# Fitting a nanobody to a Klebsiella lipase secretion chaperone

The surface this nanobody covers is mostly helical, with a loop at the end of the target chain along one edge. It mixes aromatic and aliphatic side chains with arginines, glutamates and glutamines. The target is a lipase secretion chaperone from *Klebsiella pneumoniae*, possibly just one domain of it. All structures and binding outcomes here are computed predictions, not laboratory measurements.

Target sequence: MRTALVGAEATQRLETLDIQRNAWQQRVTGYLNQRDEVLHSNMSDNAKKQAIQQLRQQQISSSQEQLRLRTFETVHDQGGELP

Starting nanobody: QVQLVESGGGLVQAGGSLRLSCAASGNIFENVLIGWYRQTPGSQRELVATINARGLDRAGNTNYVDSVKGRFTISGDNAKNTVYLQMSSLKPEDTAVYYCNLLDFEGPPLDAGAYWGQGTQVTVSS

Structure prediction before any mutation:
């Protein structure tokens, strides 16, 4: 019984937030995988930098998202565990 | 909701040391990264170091940007709900406001602002 504890509008808001969270996790994971492919390729260092810059621009809409992504990059590159 | 408060900043000569603290109002050692960041006027905030709260004793639980490796050490004290940044061999370019924050996969809602405290000023004189 989906409406006994929360209204339909509140239920829709919770579902929207869950979809946004899952999409963000998928974007970060996908980005890091694509970035790994670029970094391990035979491209020149300059071409790798440009390709990664384009990947970031496709994934990022705000400065906080950019900083969060760079933090995940740093952790990922050093073999650390992401949340 | 956990609140984070930075402290320990100050004025120090180049080559000196400072220890920054990031104190939490509640348990911060649940499934998160904690990061130190810094910002100078007119620039974007940048990462300094991270610590994985779940694995304080595990190798590889800390990460550093290249510019601070070997000079800064991030650590945690679960009993005090506190993360530290020990800064050594300080350079004038380390002058900034330093902030700590929690990091997870969940971003803030699109209409929410950044969740940053006031920070703590570090000034390194030549």
């Amino acid at each position: 019984m989906r409406t006994a504890l929360v209204g339909a509008e509140a239920t829709q808001r919770l579902e929207t937030l869950d979809i946004q969270r899952n999409a963000w996790q998928q974007r970060v994971t996908g980005y890091l995988n694509q970035r790994d492919e670029v970094l391990h390729s035979n491209m020149s260092d300059n071409a790798k930098k440009q390709a990664i810059q384009q990947l970031r621009q496709q994934q990022i809409s705000s400065s906080q998202e950019q900083l969060r992504l760079r933090t995940f990059e740093t952790v990922h590159d050093q073999g650390g565990e992401l949340p | 909701q956990v609140q984070l408060v930075e402290s320990g900043g100050g004025l120090v000569q180049a080559g000196g040391s400072l220890r920054l603290s990031c104190a939490a109002s509640g348990n911060i050692f649940e499934n998160v990264l904690i990061g130190w960041y810094r910002q100078t006027p007119g620039s974007q905030r940048e990462l300094v170091a991270t610590i994985n709260a779940r694995g304080l004793d595990r190798a590889g639980n800390t990460n550093y940007v290249d510019s601070v490796k070997g000079r800064f050490t991030i650590s945690g004290d679960n009993a005090k709900n506190t993360v530290y940044l020990q800064m050594s061999s300080l350079k004038p370019e380390d002058t900034a406001v330093y902030y700590c924050n929690l990091l997870d996969f969940e971003g803030p809602p699109l209409d929410a602002g950044a969740y940053w405290g006031q920070g703590t000023q570090v000034t390194v004189s030549s």

Numbering runs sequentially along each chain rather than following an antibody scheme.

In the starting model, the binder's framework residues Tyr37, Leu47, Asn63 and Trp116 lie along a target helix bearing Leu67, Thr71, Thr74, Val75 and Gln78. Of the three binding loops, CDR1 meets target Pro83, CDR2 reaches Glu81, and CDR3 spans a patch including Arg21, Trp24, Arg68 and Phe72. Each mutant is built on, and compared with, the best design so far.

## 1. L103Q

Q: Which direction does binding move with L103Q?

A: Downward, in the prediction. Leu103 in CDR3 rests against target Arg68, Thr71 and Phe72, and with glutamine there the nanobody has no reliable placement. A polar amide probably suits this partly hydrophobic patch poorly, so leucine stays.

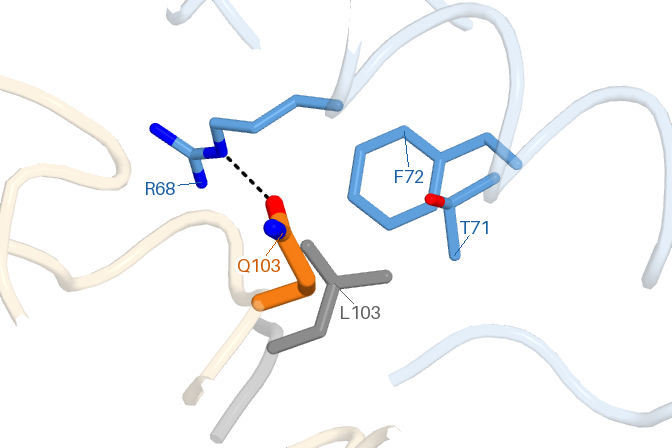
L103Q beside target Arg68, Thr71 and Phe72, with the old side chain gray, the new one orange and target residues blue. The close-ups each come from a single predicted structure, whose polar contacts are dashed; only those that persist from model to model count as bonds in the text.

## 2. L33Q/L103K/D104G/Y115F

Q: Should I prioritize L33Q/L103K/D104G/Y115F when choosing which binders to make?

A: No; predicted binding falls sharply, and the pose becomes uncertain. Binder Leu33 and Asp104, both against target Pro83, are replaced, while position 103 puts a positive charge where leucine meets target Arg68. Binder Tyr115 has no stable contact to lose. Lost packing and repulsion are plausible causes, but cannot be separated.

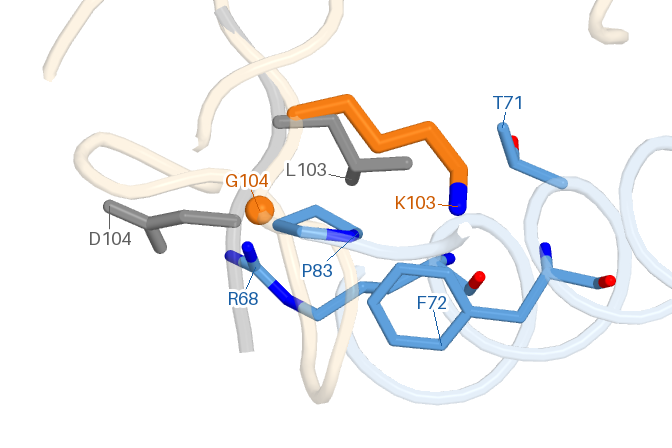
L103K and D104G, overlaid on the earlier pose, with target Arg68, Thr71, Phe72 and Pro83.

## 3. E106S/P108D/L110D/A114L

Q: Is it correct to say that E106S/P108D/L110D/A114L outperforms the best design so far?

A: No; predicted performance is on par, so the starting design stays. In CDR3, Ser106 gives up the salt bridge to target Arg21, Asp108 only grazes target Arg68, Asp110 approaches the like-charged target Glu65, and Leu114 finds no lasting partner. Binder Leu33 gains contact with target Val75, which may compensate.

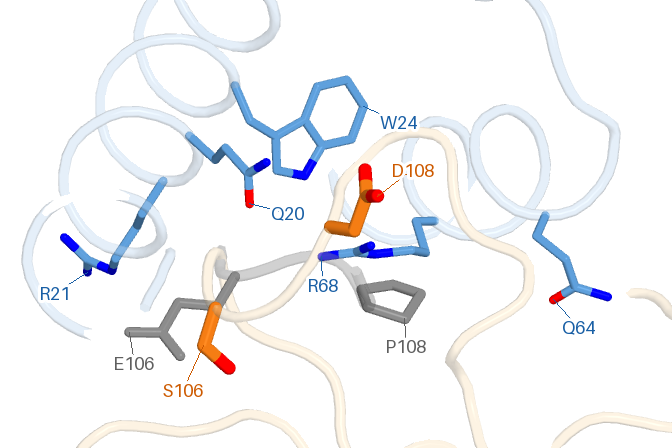
E106S and P108D with target Gln20, Arg21, Trp24, Gln64 and Arg68.

## 4. L33N/R54F/E106Y/G107W

Q: Does L33N/R54F/E106Y/G107W make this a better binder?

A: No, a worse one by prediction, with no dependable pose. It removes the leucine against target Pro83 and the glutamate paired with target Arg21; binder Arg54 has no regular partner at this stage. Tryptophan may also crowd the spot where binder Gly107 skims target Trp24 and Arg68.

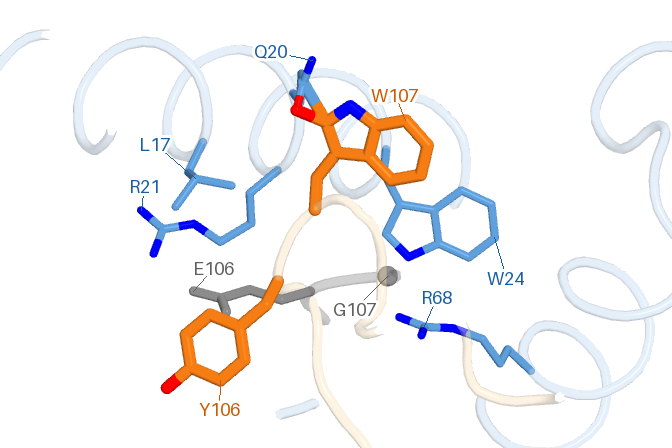
E106Y and G107W with target Leu17, Gln20, Arg21, Trp24 and Arg68.

## 5. F105N/G113D

Q: If F105N/G113D were made, would binding suffer?

A: No, it is predicted to improve, and both mutations carry forward. Phe105 in CDR3 lies against target Gln25, Val28, Phe72, Leu82 and Pro83, with a backbone hydrogen bond to Trp24. Asparagine keeps the Phe72 and Pro83 contacts, hydrogen-bonds to Trp24 and makes a backbone hydrogen bond to Gln25.

Binder Pro108 and Pro109 now settle onto target Trp24, and Pro109 also meets target Gln64. Binder Asp113 has no persistent contact. The smaller residue at 105 may let the loop seat better, although neither mutation is tested alone.

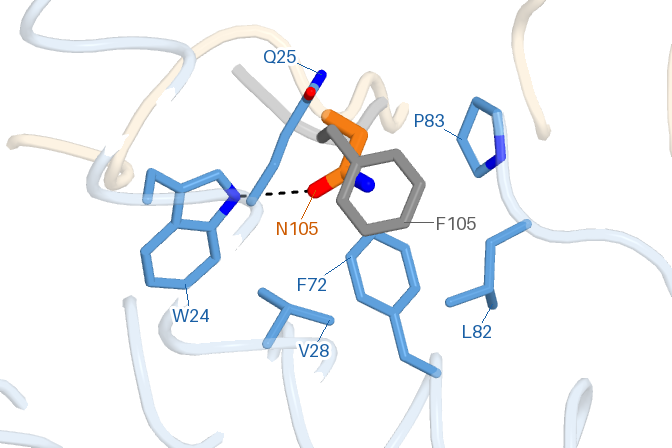
F105N among target Trp24, Gln25, Val28, Phe72, Leu82 and Pro83.

## 6. E106S/P108G

Q: Which way does binding go with E106S/P108G?

A: Downward, as modelled. Binder Ser106 touches target Arg21 but cannot form the salt bridge. Binder Gly108 trades proline's packing against target Trp24 and Glu65 for a backbone hydrogen bond to Arg68. Nearby, binder Asp104 loses its salt bridge to that arginine, and Asn105 and Pro109 lose some packing, suggesting a looser CDR3.

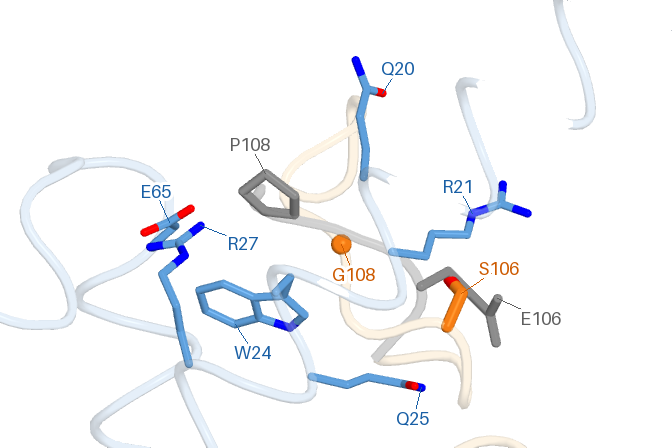
P108G and E106S with target residues including Arg21, Trp24 and Glu65.

## 7. D104V/E106G

Q: Does D104V/E106G deserve priority?

A: No; computed binding falls. Removing these CDR3 acids ends the salt bridges to target Arg68 and Arg21, and binder Asn105 loses its hold on target Trp24, Gln25 and Phe72. New links from binder Arg54 to target Glu81 and binder Trp116 to target Gln64 apparently do not make up the difference.

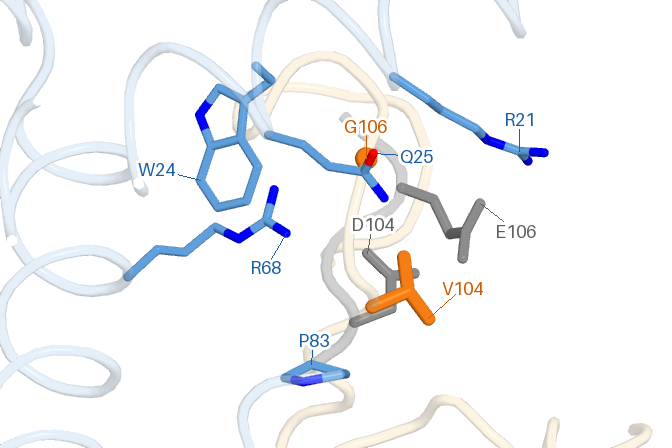
D104V and E106G with target Arg21, Trp24, Gln25, Arg68 and Pro83.

## 8. N52S

Q: Is it fair to say that N52S outperforms the best design so far?

A: Yes, it does in the prediction, and it is kept. Asn52 in CDR2 by now only brushes target Glu81, and serine makes no consistent contact. The contacts at this position do not explain the gain.

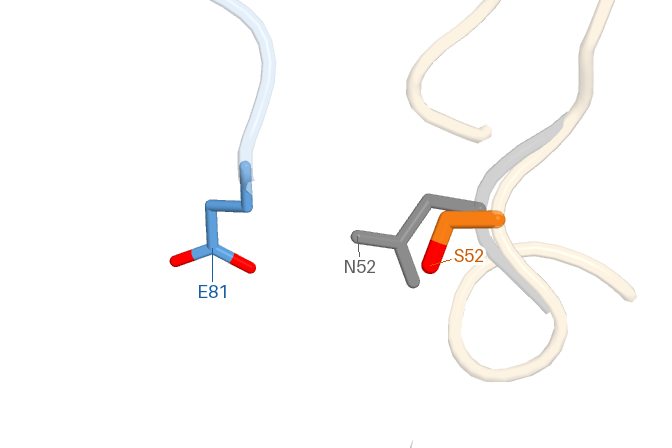
N52S beside target Glu81.

## 9. V32E/D104A/N105F/P108D

Q: Does V32E/D104A/N105F/P108D improve the binder?

A: No, it is predicted to be far worse. Binder Ala104 loses the bonds to target Arg68. The restored Phe105 leans on target Arg21 instead of returning to its original site, and binder positions 108 and 109 both leave target Trp24 and Glu65. Glu32 in CDR1 has no firm contact. Much of CDR3 appears to be unseated.

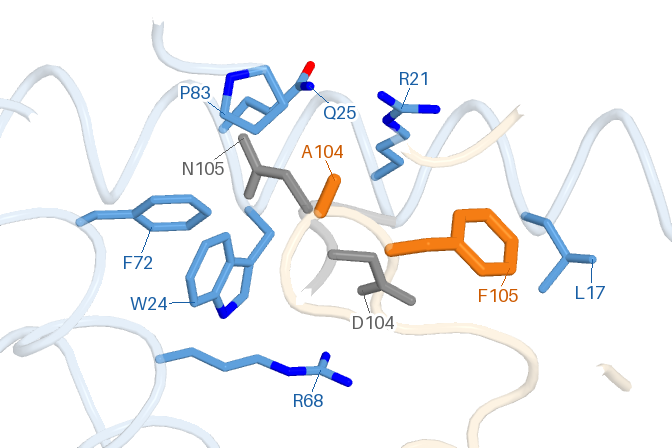
N105F and D104A with target residues including Arg21, Trp24, Arg68 and Phe72.

## 10. L33F/R54M/P109L/D111W

Q: Would binding suffer with L33F/R54M/P109L/D111W?

A: Yes, modelled binding suffers badly. Binder Phe33 shifts from target Phe72 toward Glu81 and Leu82, while binder Met54 loses arginine's salt bridge to Glu81. In CDR3, Leu109 keeps target Glu65 but lets go of Trp24, Gln64 and Arg68, and Trp111 hardly reaches the Gln64 that aspartate rests against. Extra hydrophobic bulk seems a poor substitute for fit, despite some new contacts elsewhere.

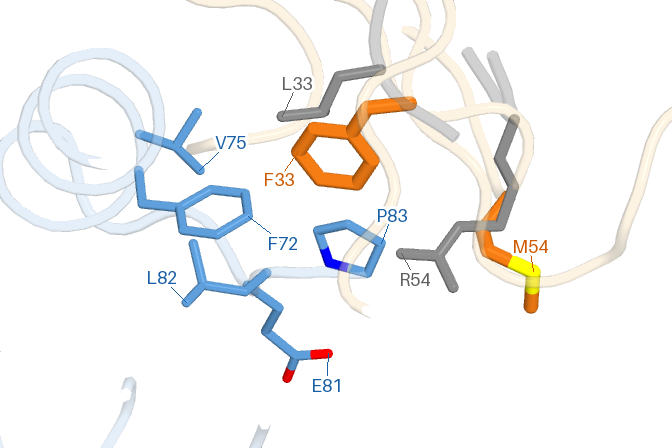
L33F and R54M with target Phe72, Val75, Glu81, Leu82 and Pro83.

## 11. N31Q/N105D

Q: Where does N31Q/N105D take binding?

A: Steeply downward in the prediction, leaving no trustworthy pose. Asn31 in CDR1 only skims target Pro83, so suspicion falls on binder position 105. Aspartate has asparagine's shape but lacks its hydrogen-bond donor, and would put a charge beside target Phe72 and Pro83. N31Q could still contribute.

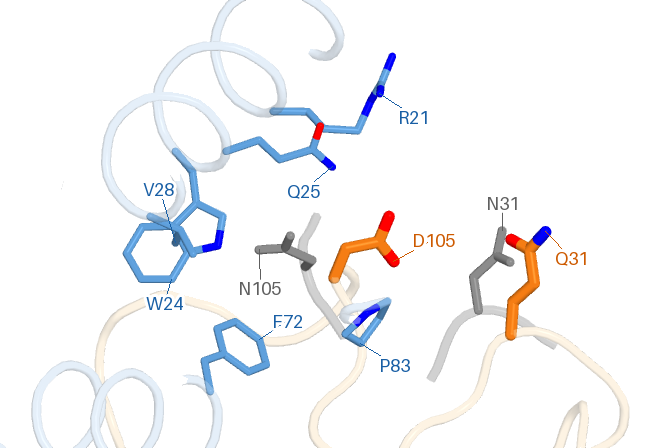
N105D and N31Q, overlaid on the earlier pose, with target residues including Trp24, Gln25, Phe72 and Pro83.

## 12. E106G

Q: Should E106G move up the list of binders to make?

A: No; expected binding falls. Glu106 in CDR3 now only grazes target Arg21 and Trp24, and glycine even gains a backbone hydrogen bond to Arg21. However, binder Pro108 loses contact with target Glu65. Glycine's flexibility may unsettle the neighbouring stretch of loop.

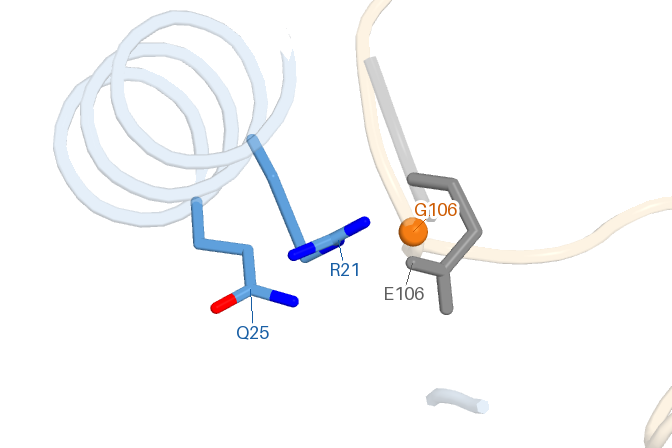
E106G with target Arg21 and Gln25.

## 13. G107A/P108L

Q: Can we say that G107A/P108L beats the best design so far?

A: No; it is predicted to underperform by a wide margin. Binder Ala107 skims target Trp24 and Arg68 just as glycine does, but Leu108 loses proline's seat on target Trp24 and Glu65. Binder Asn105 and Pro109 shed contacts too. The glycine-proline pair probably supports a loop shape that its neighbours depend on.

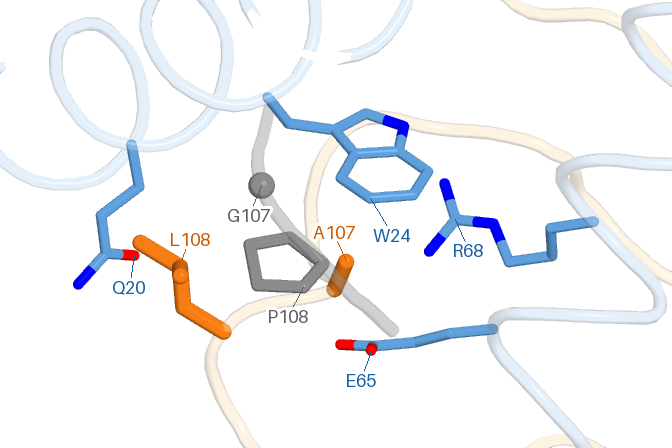
P108L and G107A, with the old binder overlaid on the new pose, beside target Gln20, Trp24, Glu65 and Arg68.

## 14. E30S/V32K/S52H/L103V

Q: Does E30S/V32K/S52H/L103V make a better binder?

A: Yes, by prediction, and all four mutations carry forward. His52 in CDR2 rests against target Glu81, which serine does not hold. Binder Val103 keeps target Arg68 and exchanges Thr71 for Phe72, a natural partner for a nonpolar side chain. In CDR1, Ser30 stays off the interface and Lys32 only brushes target Pro83. The new packing may explain the gain, but no mutation is isolated.

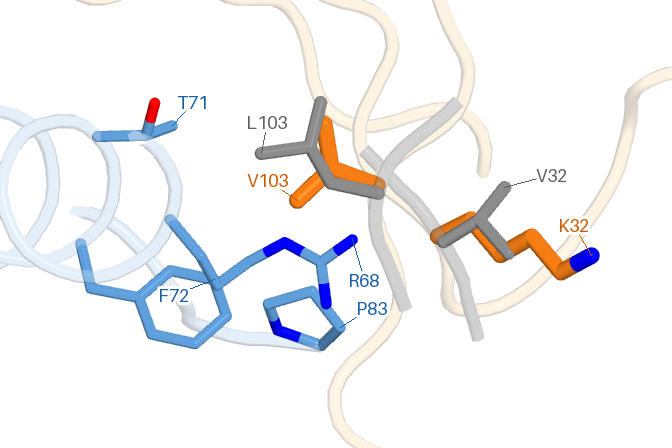
L103V and V32K with target Arg68, Thr71, Phe72 and Pro83.

## 15. K32S/H52K/E106I/A114G

Q: If K32S/H52K/E106I/A114G were made, would binding suffer?

A: Yes, severely, in the model. Binder Lys52 gains a salt bridge to target Glu81 and a hydrogen bond to the Leu82 backbone. But binder Gly114 loses target Gln64, and binder Pro108 loses target Glu65, while Ser32 and Ile106 offer the target little. These changes do not readily explain so large a drop, though they show that a new salt bridge guarantees nothing.

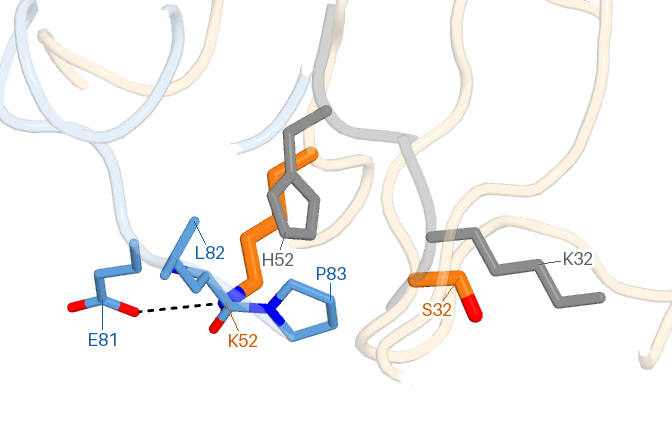
H52K and K32S with target Glu81, Leu82 and Pro83.

## 16. N31T/G107P/P109V/L110T

Q: Which direction does binding move with N31T/G107P/P109V/L110T?

A: Downward, as computed. Binder Pro107 gains packing against target Gln20, Arg21 and Trp24. Yet Val109 merely brushes target Gln64, where proline nestles among Trp24, Gln64, Glu65 and Arg68 with a backbone hydrogen bond to Ser62. Binder Thr31 and Thr110 remain peripheral, and Leu33 leaves target Phe72. The losses plausibly outweigh the new packing.

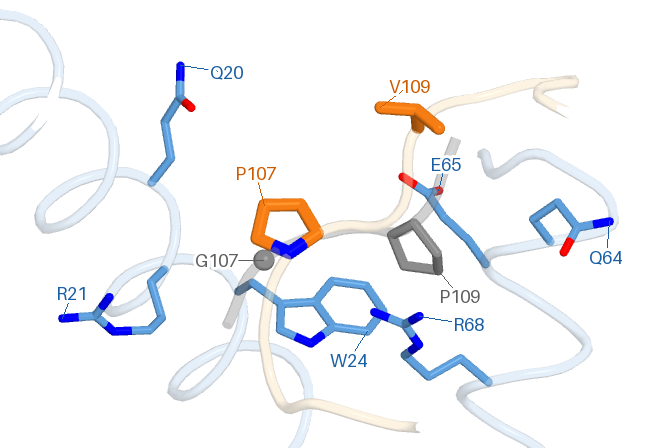
P109V and G107P with target Gln20, Arg21, Trp24, Gln64, Glu65 and Arg68.

## 17. E106G/A114D

Q: Should I prioritize E106G/A114D?

A: No; predicted binding falls. Binder Asp114 loosens alanine's contact with target Gln64, and Gly106 touches the target only lightly. Binder Asp104 loses its salt bridge to target Arg68, and Pro108 slips off target Glu65, as with E106G alone. That mutation already hurts, so the role of A114D is unclear.

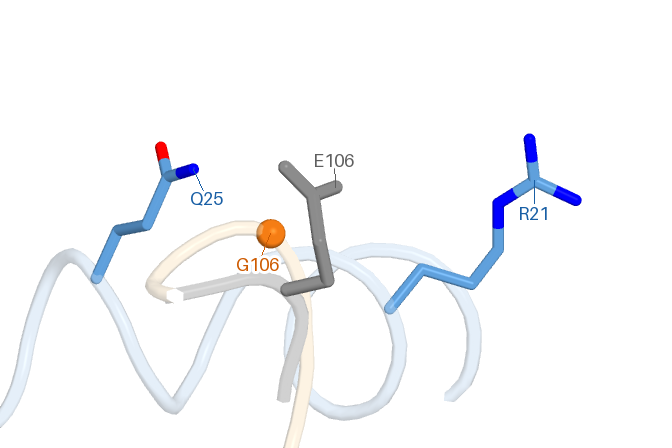
E106G beside target Arg21 and Gln25.

## What this target wants from a binder

The best design overall is mutant 14, which carries E30S/V32K/N52H/L103V/F105N/G113D and is predicted to bind far better than the start, with a confidently modelled interface.

Final sequence: QVQLVESGGGLVQAGGSLRLSCAASGNIFSNKLIGWYRQTPGSQRELVATIHARGLDRAGNTNYVDSVKGRFTISGDNAKNTVYLQMSSLKPEDTAVYYCNLVDNEGPPLDADAYWGQGTQVTVSS

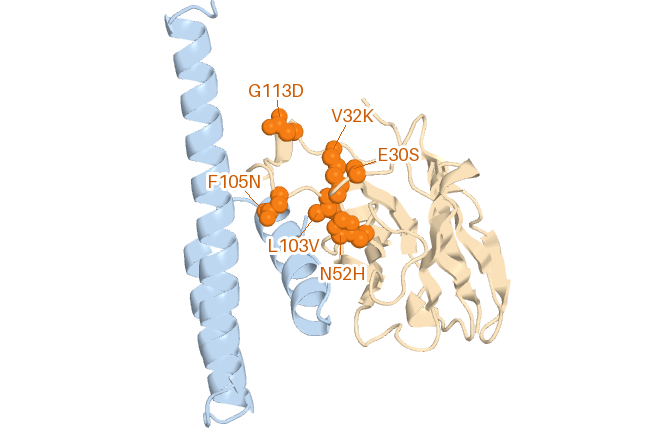
The final complex, with the target pale blue, the binder pale orange and side chains that differ from the start as orange spheres.

The predictions favor a CDR3 shaped around target Trp24, Arg68 and Phe72. On the binder, that means a nonpolar valine or leucine at 103, an aspartate at 104 to pair with the arginine, and a neutral, hydrogen-bonding asparagine at 105. Gly107, Pro108 and Pro109 appear to set the turn that lays both proline rings against target Trp24 and Glu65. Binder Asp111 and Ala114 extend the interface to target Ser63 and Gln64.

Around that loop, the favored design has Leu33 against target Phe72 and Pro83, and His52 against target Glu81. Binder Tyr37, Leu47, Thr50, Asn63, Tyr64 and Trp116 cover the target helix from Leu67 to Gln78, though no mutant tests them.

The predictions argue most directly against glutamine at binder position 103 and glycine at 106. Combined mutants also caution against removing the acid at 104, placing a charge at 105, or replacing the prolines once they are seated. Here, preserving the fit of the whole loop appears to matter more than adding any one attractive contact.